User: What is the target, and where does the antibody sit on it?

Expert: It is a winged helix-turn-helix domain-containing protein from Bacteroidales, possibly just one domain of it. The site spans helices, their connecting loop and neighboring strands. The structures here are models, so every effect on binding is a prediction, not a measurement.

User: Here is the target: MDFRTERIRYKYMRNVIYLFKIKKMIEKIGTNAGKVWTLLDEAGTQNVKDLKKSSKLTDKDLYAALGWLAREGKVALVEDGKELFVSLI

And the starting antibody Fv: VH: EVQLVESGGDLVKPGGSLKLSCAASGFKRKNNPMSWVRQTPDKRLEWVATIFSGGGSTYYPDTVKGRFTISRDNAKNTLYLQMSSLKSEDTAMYYCTRPDDAKKILFSGLAYWGQGTSVTVSS VL: NIMMTQSPSSLAVSAGEKVTMNCKSSQSLLQAQLGKNVLAWYQQKPGQSPKLLIYWASTRASGVPDRFTGSGSGTDFTLTISSVQTEDLAVYYCHQQRYPPTLTFGGGTKLEIK

A model of the two together, with the target as the first chain:
Amino acid sequence: MDFRTERIRYKYMRNVIYLFKIKKMIEKIGTNAGKVWTLLDEAGTQNVKDLKKSSKLTDKDLYAALGWLAREGKVALVEDGKELFVSLI
Amino acid sequence: EVQLVESGGDLVKPGGSLKLSCAASGFKRKNNPMSWVRQTPDKRLEWVATIFSGGGSTYYPDTVKGRFTISRDNAKNTLYLQMSSLKSEDTAMYYCTRPDDAKKILFSGLAYWGQGTSVTVSS
Amino acid sequence: NIMMTQSPSSLAVSAGEKVTMNCKSSQSLLQAQLGKNVLAWYQQKPGQSPKLLIYWASTRASGVPDRFTGSGSGTDFTLTISSVQTEDLAVYYCHQQRYPPTLTFGGGTKLEIK
């Protein structure tokens, strides 16, 4: 009886921790997307390397933010050779 | 009220150097990309250099890469083109140009052009 | 590298006539996320700087008369002047910005009024 109750409590706590981690990850991407949008609004069209420098984001976080903005229809992405350019639409 | 004014064009000998300036005024957005485009005596338009926002990345066609340097001073609202190792083929009217303030949208064309400054490279 | 080819190189028409000139690119200028072809047209009158007429292939810039119409998509584009005026004497250039940082201009079409 006691170990059954303990296992139910453990499963509940693990599920709460997992959902909290997912919520924080989604919030981080949304926050970074807002930051990236503001930088594009201030500076206009720029390549992703310059945007990375100004945002101080990792590659992973920057591309997640750009993916968020692209899904919202807020950015145009244009590739020319090895360069990727970003502008608001 | 918006204005682009180029200066510094001159007659120079091959191998010489020259620095062009473009004073920008009346623009709400100071961070838009800016470009130099030249018009050769046969009336062809040729891209020469682009500088992206805030003194960011610079780009050149192979015809001038290594010889020309674009720069900007955002505090003075001034664009520069430093030219060195000048050749007769660099003879042209040099225009400073940029996109419109009113649109944040990439690729809306070059809405503003100065009157140009003339560069002649001749012996 | 992207090539921009304009035709004809020159033409002459009488005032009031319809004029059509063409611009062809070696690659598609469609930007799918924007839903626009990234092609601009410029007018350069004698002794003047180029002036933006059309951007996104078919959008008139501010102050450009309705007689100027841009059309086409992909690689084939057309500038049409429905009723040419004497002040339309100019060289007309097409220009791509689809592939930054490169800016590529066509060779121009000189329009003369008989």
């Amino acid at each position: 009886m006691d170990f059954r109750t303990e296992r139910i409590r453990y499963k509940y706590m693990r599920n709460v921790i997992y959902l909290f981690k997912i919520k924080k990850m989604i919030e981080k991407i949304g926050t970074n997307a807002g930051k990236v949008w503001t930088l594009l609004d201030e500076a206009g069209t720029q390549n992703v390397k310059d945007l990375k420098k100004s945002s101080k984001l990792t590659d992973k976080d920057l591309y997640a933010a750009l993916g968020w903005l692209a899904r919202e229809g807020k950015v145009a992405l244009v590739e020319d050779g090895k360069e990727l350019f970003v502008s608001l639409i | 009220e918006v204005q682009l004014v180029e200066s510094g064009g001159d007659l120079v000998k091959p191998g010489g150097s020259l620095k062009l300036s473009c004073a920008a005024s009346g623009f709400k957005r100071k961070n838009n990309p800016m470009s130099w485009v030249r018009q050769t005596p046969d009336k062809r338009l040729e891209w020469v250099a682009t500088i992206f926002s805030g003194g960011g990345s610079t780009y050149y066609p192979d015809t001038v890469k290594g010889r020309f340097t674009i720069s900007r001073d955002n505090a003075k609202n001034t664009l520069y083109l430093q030219m060195s190792s000048l050749k007769s083929e660099d003879t042209a009217m040099y225009y400073c140009t940029r996109p419109d303030d009113a649109k944040k949208i990439l690729f809306s064309g070059l809405a503003y052009w100065g009157q140009g400054t003339s560069v002649t490279v001749s012996s | 590298n992207i090539m921009m080819t304009q035709s004809p190189s020159s033409l002459a028409v009488s005032a009031g006539e319809k004029v059509t000139m063409n611009c062809k690119s070696s690659q598609s200028l469609l930007q799918a996320q924007l839903g626009k072809n990234v092609l601009a047209w410029y007018q350069q009158k004698p002794g003047q700087s180029p002036k933006l007429l059309i951007y996104w292939a078919s959008t008139r810039a501010s102050g450009v008369p309705d007689r100027f119409t841009g059309s086409g998509s992909g690689t084939d584009f057309t500038l049409t002047i429905s009723s040419v005026q004497t002040e339309d004497l100019a060289v007309y250039y097409c220009h791509q910005q689809r592939y930054p940082p490169t800016l590529t201009f066509g060779g121009g079409t000189k329009l003369e009024i008989k």

How are residues labelled?

Expert: Numbering is sequential along each chain. Antibody residues carry HC for heavy chain or LC for light chain, and unprefixed residues are the target's. Each mutant is compared with the baseline, the best design so far.

User: LC Leu34, in CDR-L1, packs against Ile89. What's the binding verdict on LC Leu34Phe?

Expert: Indifferent: no real change is predicted, and the baseline stays. The ring also rests on Ile89, so extra bulk apparently adds little.

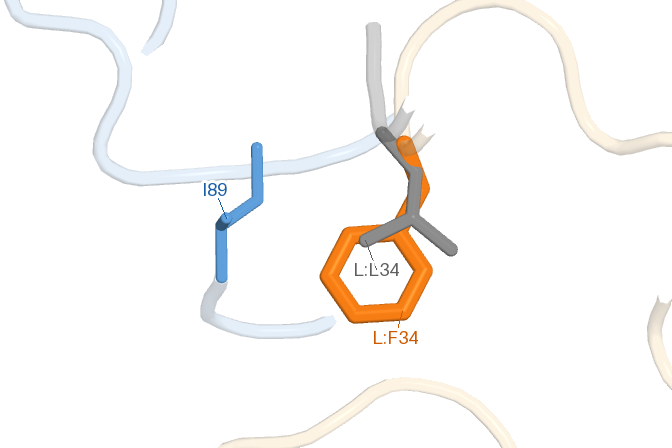
LC Leu34Phe beside Ile89, with the old side chain gray, the new one orange and target residues blue. Here and below, any dashes link polar atoms that lie close in one sampled model; only those that persist from model to model count as bonds in the text.

User: LC Gln31, in the same loop, lies against Val78. Does LC Gln31Met cost us anything in binding?

Expert: No cost; predicted binding holds, but the substitution isn't kept. Methionine still meets Val78, while HC Leu106 picks up Leu88 and HC Phe107 picks up Ser87. Either long, flexible side chain seems adequate.

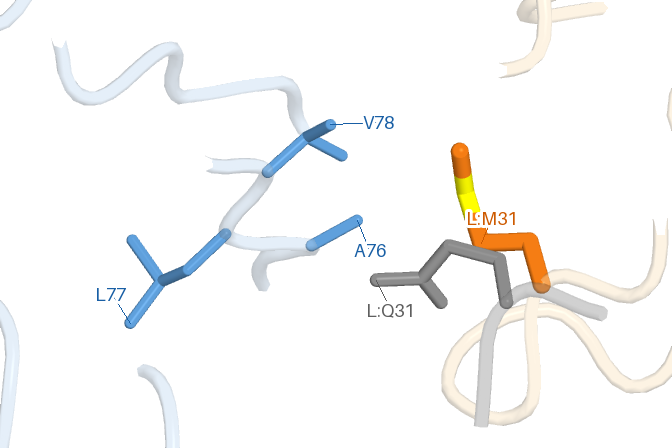
LC Gln31Met with Ala76, Leu77 and Val78.

User: HC Tyr59, in CDR-H2, hydrogen-bonds to Asn47 and Glu83 and packs against Glu83 and Phe85. In CDR-H3, HC Lys104 grazes Leu88 and HC Leu106 contacts Thr45 and Ser87. LC Thr102, in CDR-L3, has no steady contact. Does HC Tyr59Leu/HC Lys104Leu/HC Leu106Ser/LC Thr102His gain affinity?

Expert: No, it reduces predicted affinity and is dropped. The model cannot place this mutant reliably. Losing the tyrosine's hydrogen bonds may matter, but the substitutions can't be judged separately.

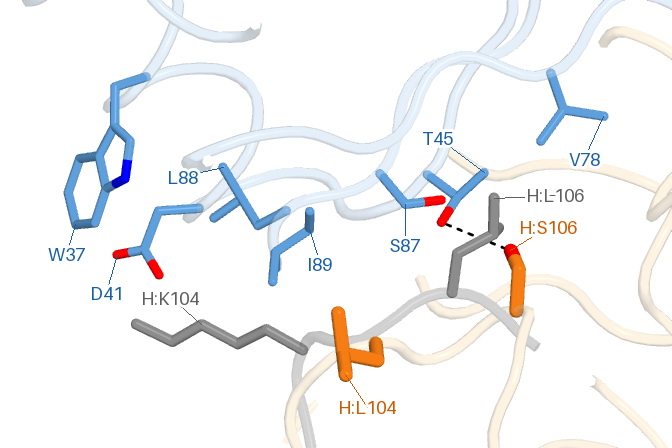
HC Leu106Ser/HC Lys104Leu near Asp41, Thr45, Ser87 and Leu88.

User: HC Leu106 touches Thr45 and Ser87, and LC Pro100, in CDR-L3, touches Val78 and Phe85. What's the verdict on HC Leu106Phe/LC Pro100Tyr?

Expert: Indifferent: predicted binding barely moves, so the baseline stands. HC Phe106 additionally reaches Val78, Phe85 and Val86, while LC Tyr100 keeps Phe85 and bonds to Asp80 through its backbone. However, HC Ser57 loses Asn47, LC Leu34 loses Ile89 and LC Pro101 loses Phe85. Gains and losses may cancel.

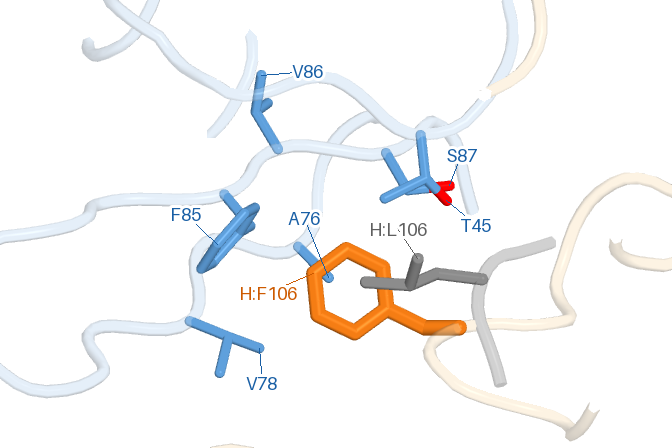
HC Leu106Phe with Thr45, Val78, Phe85, Val86 and Ser87.

User: Back to HC Tyr59, which contacts Asn47, Glu83 and Phe85. Does HC Tyr59Asp cost us anything?

Expert: Yes, predicted binding weakens, with no dependable pose, and the tyrosine stays. Aspartate is probably too short to replace the ring and hydroxyl, and it brings negative charge toward Glu83.

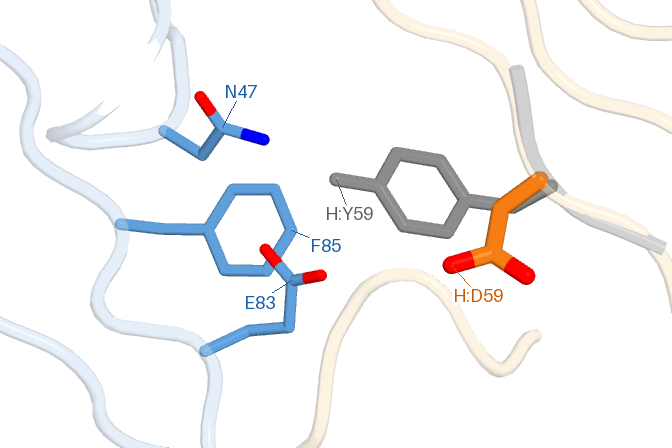
HC Tyr59Asp overlaid on the baseline pose, with Asn47, Glu83 and Phe85.

User: HC Phe52, in CDR-H2, rests against Thr45 and Phe85. Is HC Phe52Gln a gain-of-affinity substitution?

Expert: No, computed affinity falls, so it is set aside. The pose becomes uncertain. A polar amide may be a poor fit where a hydrophobic side chain was tucked against the target.

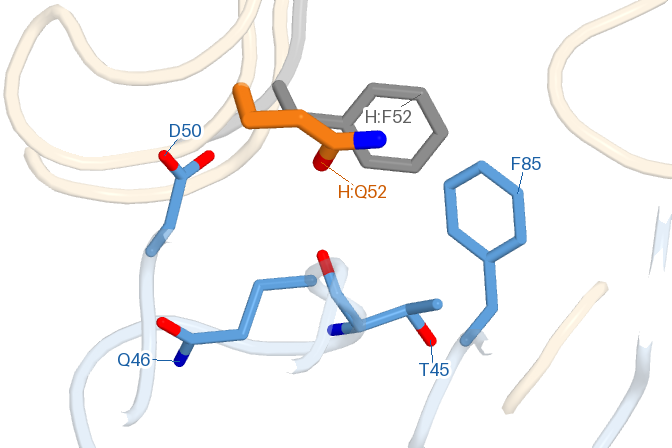
HC Phe52Gln with Thr45, Gln46, Asp50 and Phe85.

User: HC Ser57, in CDR-H2, hydrogen-bonds to Asn47 and Asp50, while HC Phe107, in CDR-H3, leans on Val78. What's the verdict on HC Ser57Lys/HC Phe107Met?

Expert: Unfavorable: weaker predicted binding, leaving the baseline unchanged. No trustworthy pose emerges. Lysine might seem to suit Asp50, yet could be too long for serine's close bonds. This pair doesn't show which substitution is responsible.

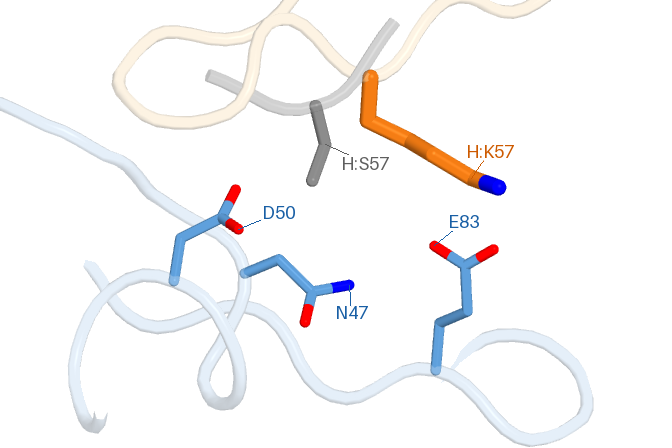
HC Ser57Lys with Asn47, Asp50 and Glu83.

User: HC Phe52 covers Thr45 and Phe85, and LC Tyr99, in CDR-L3, only brushes Asp80. Does HC Phe52Thr/LC Tyr99Val cost us anything?

Expert: Yes, binding is predicted to drop, and neither is kept. The antibody's placement is again unclear. A second polar replacement at HC position 52 fits a need for hydrophobic bulk, though the LC substitution could contribute.

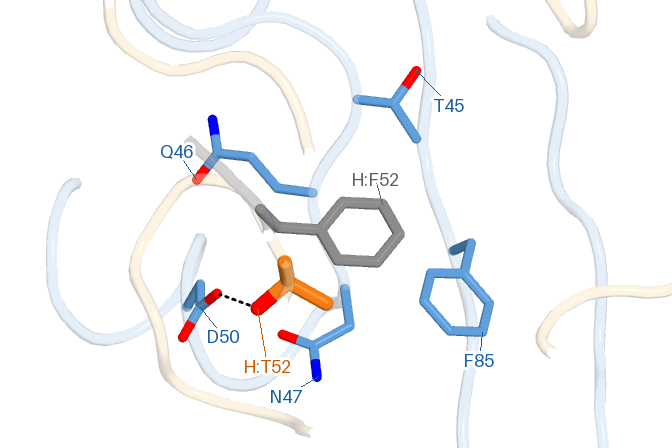
HC Phe52Thr with Thr45, Gln46, Asn47 and Phe85.

User: HC Asn32, in CDR-H1, makes no consistent contact. Is HC Asn32Arg a gain-of-affinity substitution?

Expert: Yes, predicted affinity improves, and this becomes the baseline. Arginine hydrogen-bonds to the Asp41 backbone and lies against Gly44, although HC Ser57 loses its bond to Asn47. Its reach and positive charge probably suit this acidic helix end, where backbone carbonyls are available.

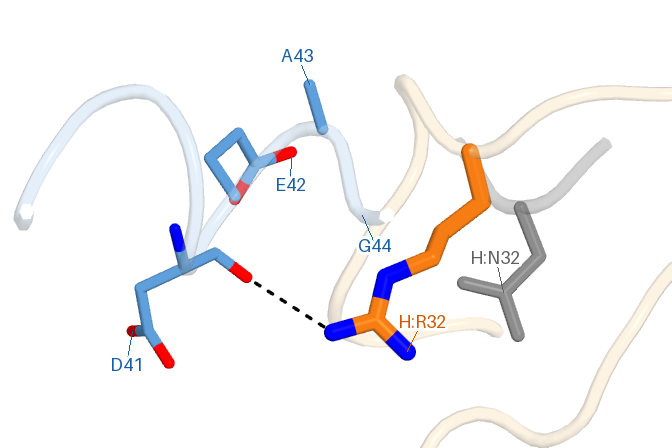
HC Asn32Arg with Asp41, Glu42, Ala43 and Gly44.

User: HC Ser57 now bonds to Asp50 through both side chain and backbone. What's the verdict on HC Ser57Gly?

Expert: Unfavorable: weaker binding is predicted, so serine stays. Glycine retains only the backbone bond, suggesting that the small hydroxyl matters. Added loop flexibility might also hurt.

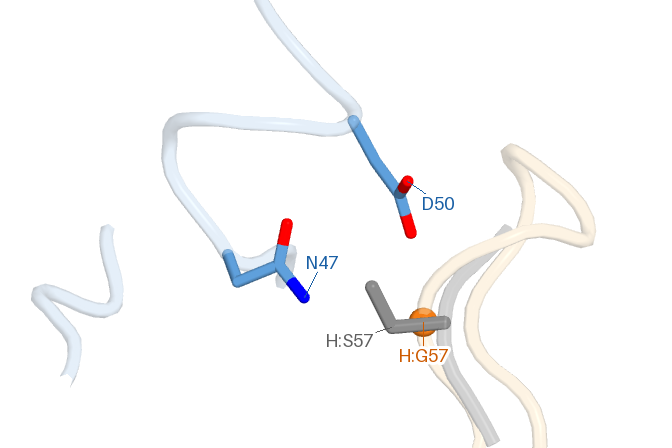
HC Ser57Gly with Asn47 and Asp50.

User: LC Pro100 sits against Val78 and Phe85. Does LC Pro100Glu cost us anything?

Expert: Yes, the model predicts weaker binding and offers no reliable pose, so proline remains. Tyrosine was tolerated here in a double mutant, which points toward charge as the problem: glutamate would face a nonpolar patch bordered by Glu79, Asp80 and Glu83.

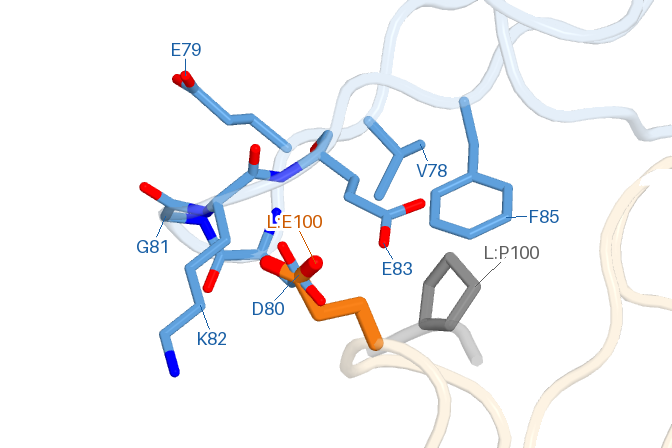
LC Pro100Glu overlaid on the baseline pose, with Val78, Glu79, Asp80, Glu83 and Phe85.

User: HC Gly55, in CDR-H2, has no stable contact, and LC Pro101, in CDR-L3, currently touches Asp80 and Phe85. Does HC Gly55Val/LC Pro101Leu gain affinity?

Expert: Yes, computed affinity improves, and both join the baseline. HC Val55 packs against Asp50 and Lys53. LC Leu101 adds packing with Glu83 and a backbone hydrogen bond to Asp80, plausibly because leucine has the backbone NH that proline lacks.

Elsewhere, HC Ser57 regains Asn47, and HC Leu106 gains Val78 and a backbone bond to Ser87. HC Ser53 loses a bond to Gln46, and LC Pro100 leaves Val78. Either substitution, or both, could drive the gain.

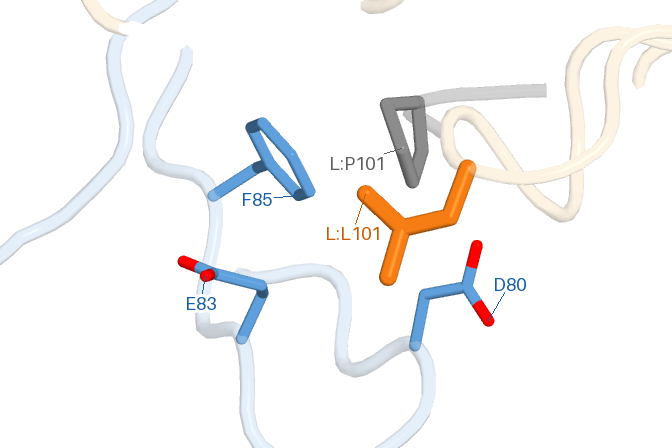
LC Pro101Leu with Asp80, Glu83 and Phe85.

User: HC Phe52 still contacts Thr45 and Phe85. What's the verdict on HC Phe52Leu?

Expert: Favorable: stronger predicted binding, making this the baseline. Leucine packs against Gln46 and Asn47 instead, and the HC Ser53 backbone bonds to Gln46. HC Arg29 loses packing with Asp41, and HC Phe107 with Thr45. Given the glutamine and threonine mutants, made on an earlier baseline, this position seems to need hydrophobic bulk but not a ring.

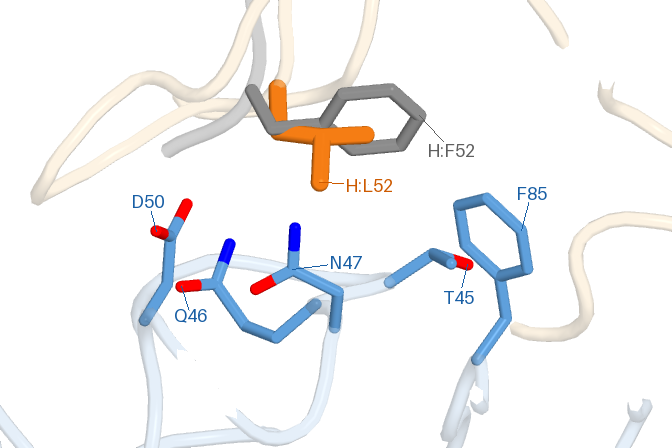
HC Phe52Leu with Thr45, Gln46, Asn47 and Phe85.

User: HC Ser53, in CDR-H2, bonds to the Ala43 backbone and to Gln46. In CDR-H3, HC Ile105 skims Thr45 and Ser87 through Ile89. HC Leu106 contacts Thr45 and Phe85 and bonds to Ser87, and HC Phe107 covers Ala76 and Val78. Does HC Ser53Gly/HC Ile105Asn/HC Leu106Asn/HC Phe107Met cost us anything?

Expert: No, it gains predicted binding, and all four carry forward. HC Gly53 keeps only the backbone bond to Gln46. HC Asn105 packs against Ser87 and bonds to the Leu88 backbone, while HC Asn106 rests on Thr45 and bonds to it through its own backbone. HC Met107 makes only glancing contact, and LC Gln33 loses its bonds to the Val75 and Leu77 backbones.

A more polar CDR-H3 may suit this exposed backbone, though no single substitution can take the credit. Methionine's presence here also makes HC Ser57Lys the likelier cause of that earlier pair's decline.

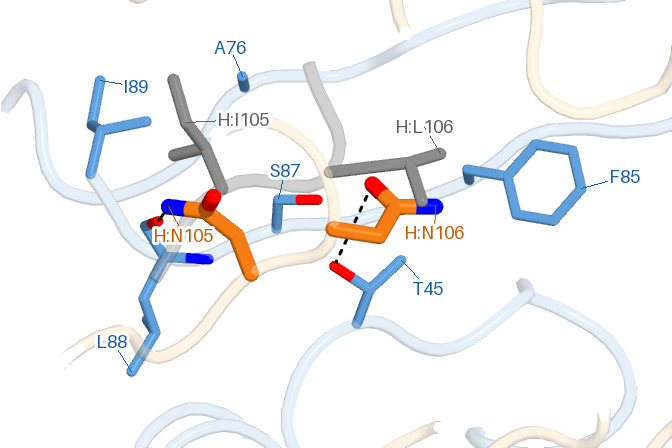
HC Leu106Asn/HC Ile105Asn with Thr45, Phe85, Ser87 and Leu88.

User: HC Arg29, in CDR-H1, forms a salt bridge with Asp41. HC Lys104 now does too, besides touching Leu88 and bonding backbone to backbone with Thr45. Does HC Arg29Glu/HC Lys104Arg gain affinity?

Expert: No, predicted affinity is essentially unchanged, and the baseline stays. HC Glu29 merely grazes Glu42. HC Arg104 keeps the salt bridge and Leu88 contact and packs against Asp41, but the Thr45 bond goes, and HC Arg32 leaves Gly44. The remaining positive charges may be enough for Asp41.

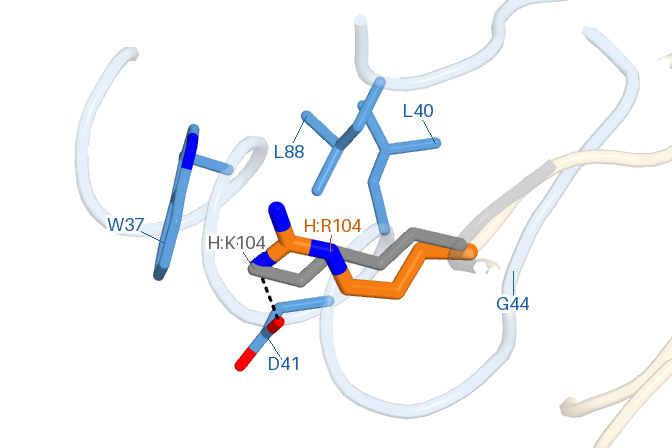
HC Lys104Arg with Trp37, Leu40, Asp41 and Leu88.

User: Which design comes out best overall?

Expert: The one carrying HC Asn32Arg/HC Phe52Leu/HC Ser53Gly/HC Gly55Val/HC Ile105Asn/HC Leu106Asn/HC Phe107Met/LC Pro101Leu. It is predicted to bind far better than the starting antibody, with a confidently modelled interface.

Its sequences are: VH: EVQLVESGGDLVKPGGSLKLSCAASGFKRKNRPMSWVRQTPDKRLEWVATILGGVGSTYYPDTVKGRFTISRDNAKNTLYLQMSSLKSEDTAMYYCTRPDDAKKNNMSGLAYWGQGTSVTVSS VL: NIMMTQSPSSLAVSAGEKVTMNCKSSQSLLQAQLGKNVLAWYQQKPGQSPKLLIYWASTRASGVPDRFTGSGSGTDFTLTISSVQTEDLAVYYCHQQRYPLTLTFGGGTKLEIK

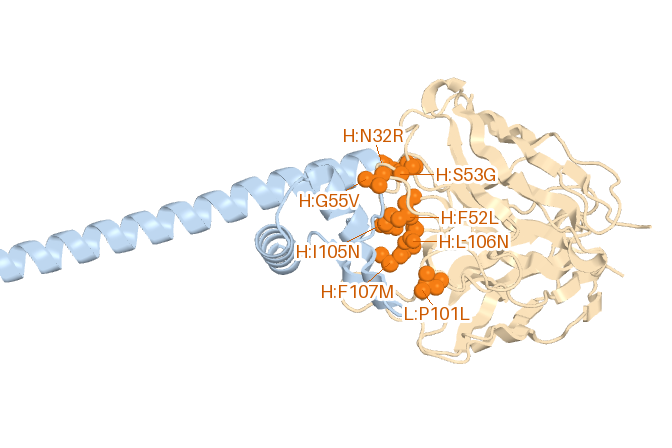
The whole final complex, with the target pale blue, the antibody pale orange and side chains that differ from the start as orange spheres.

User: What does this target want from a binder?

Expert: The predictions favor positive charge around Asp41, supplied by HC Arg32 and by lysine or arginine at HC position 104. HC Arg29 appears more dispensable.

In CDR-H2, they favor hydrophobic HC Leu52 against Gln46 and Asn47, the small hydroxyl of HC Ser57 at Asp50, and HC Tyr59 spanning Asn47, Glu83 and Phe85. Along the strands, they favor uncharged packing from LC Pro100 and LC Leu101 around Phe85, with a backbone bond to Asp80. HC Val55 against Asp50 and Lys53, and polar HC Asn105 and HC Asn106 beside Leu88 and Thr45, fit too, though these and LC Leu101 have support only in combinations.

The predictions argue against acidic side chains at HC position 59 or LC position 100, polar ones at HC position 52, and giving up HC Ser57. Simply adding hydrophobic bulk in CDR-L1 brings no expected gain.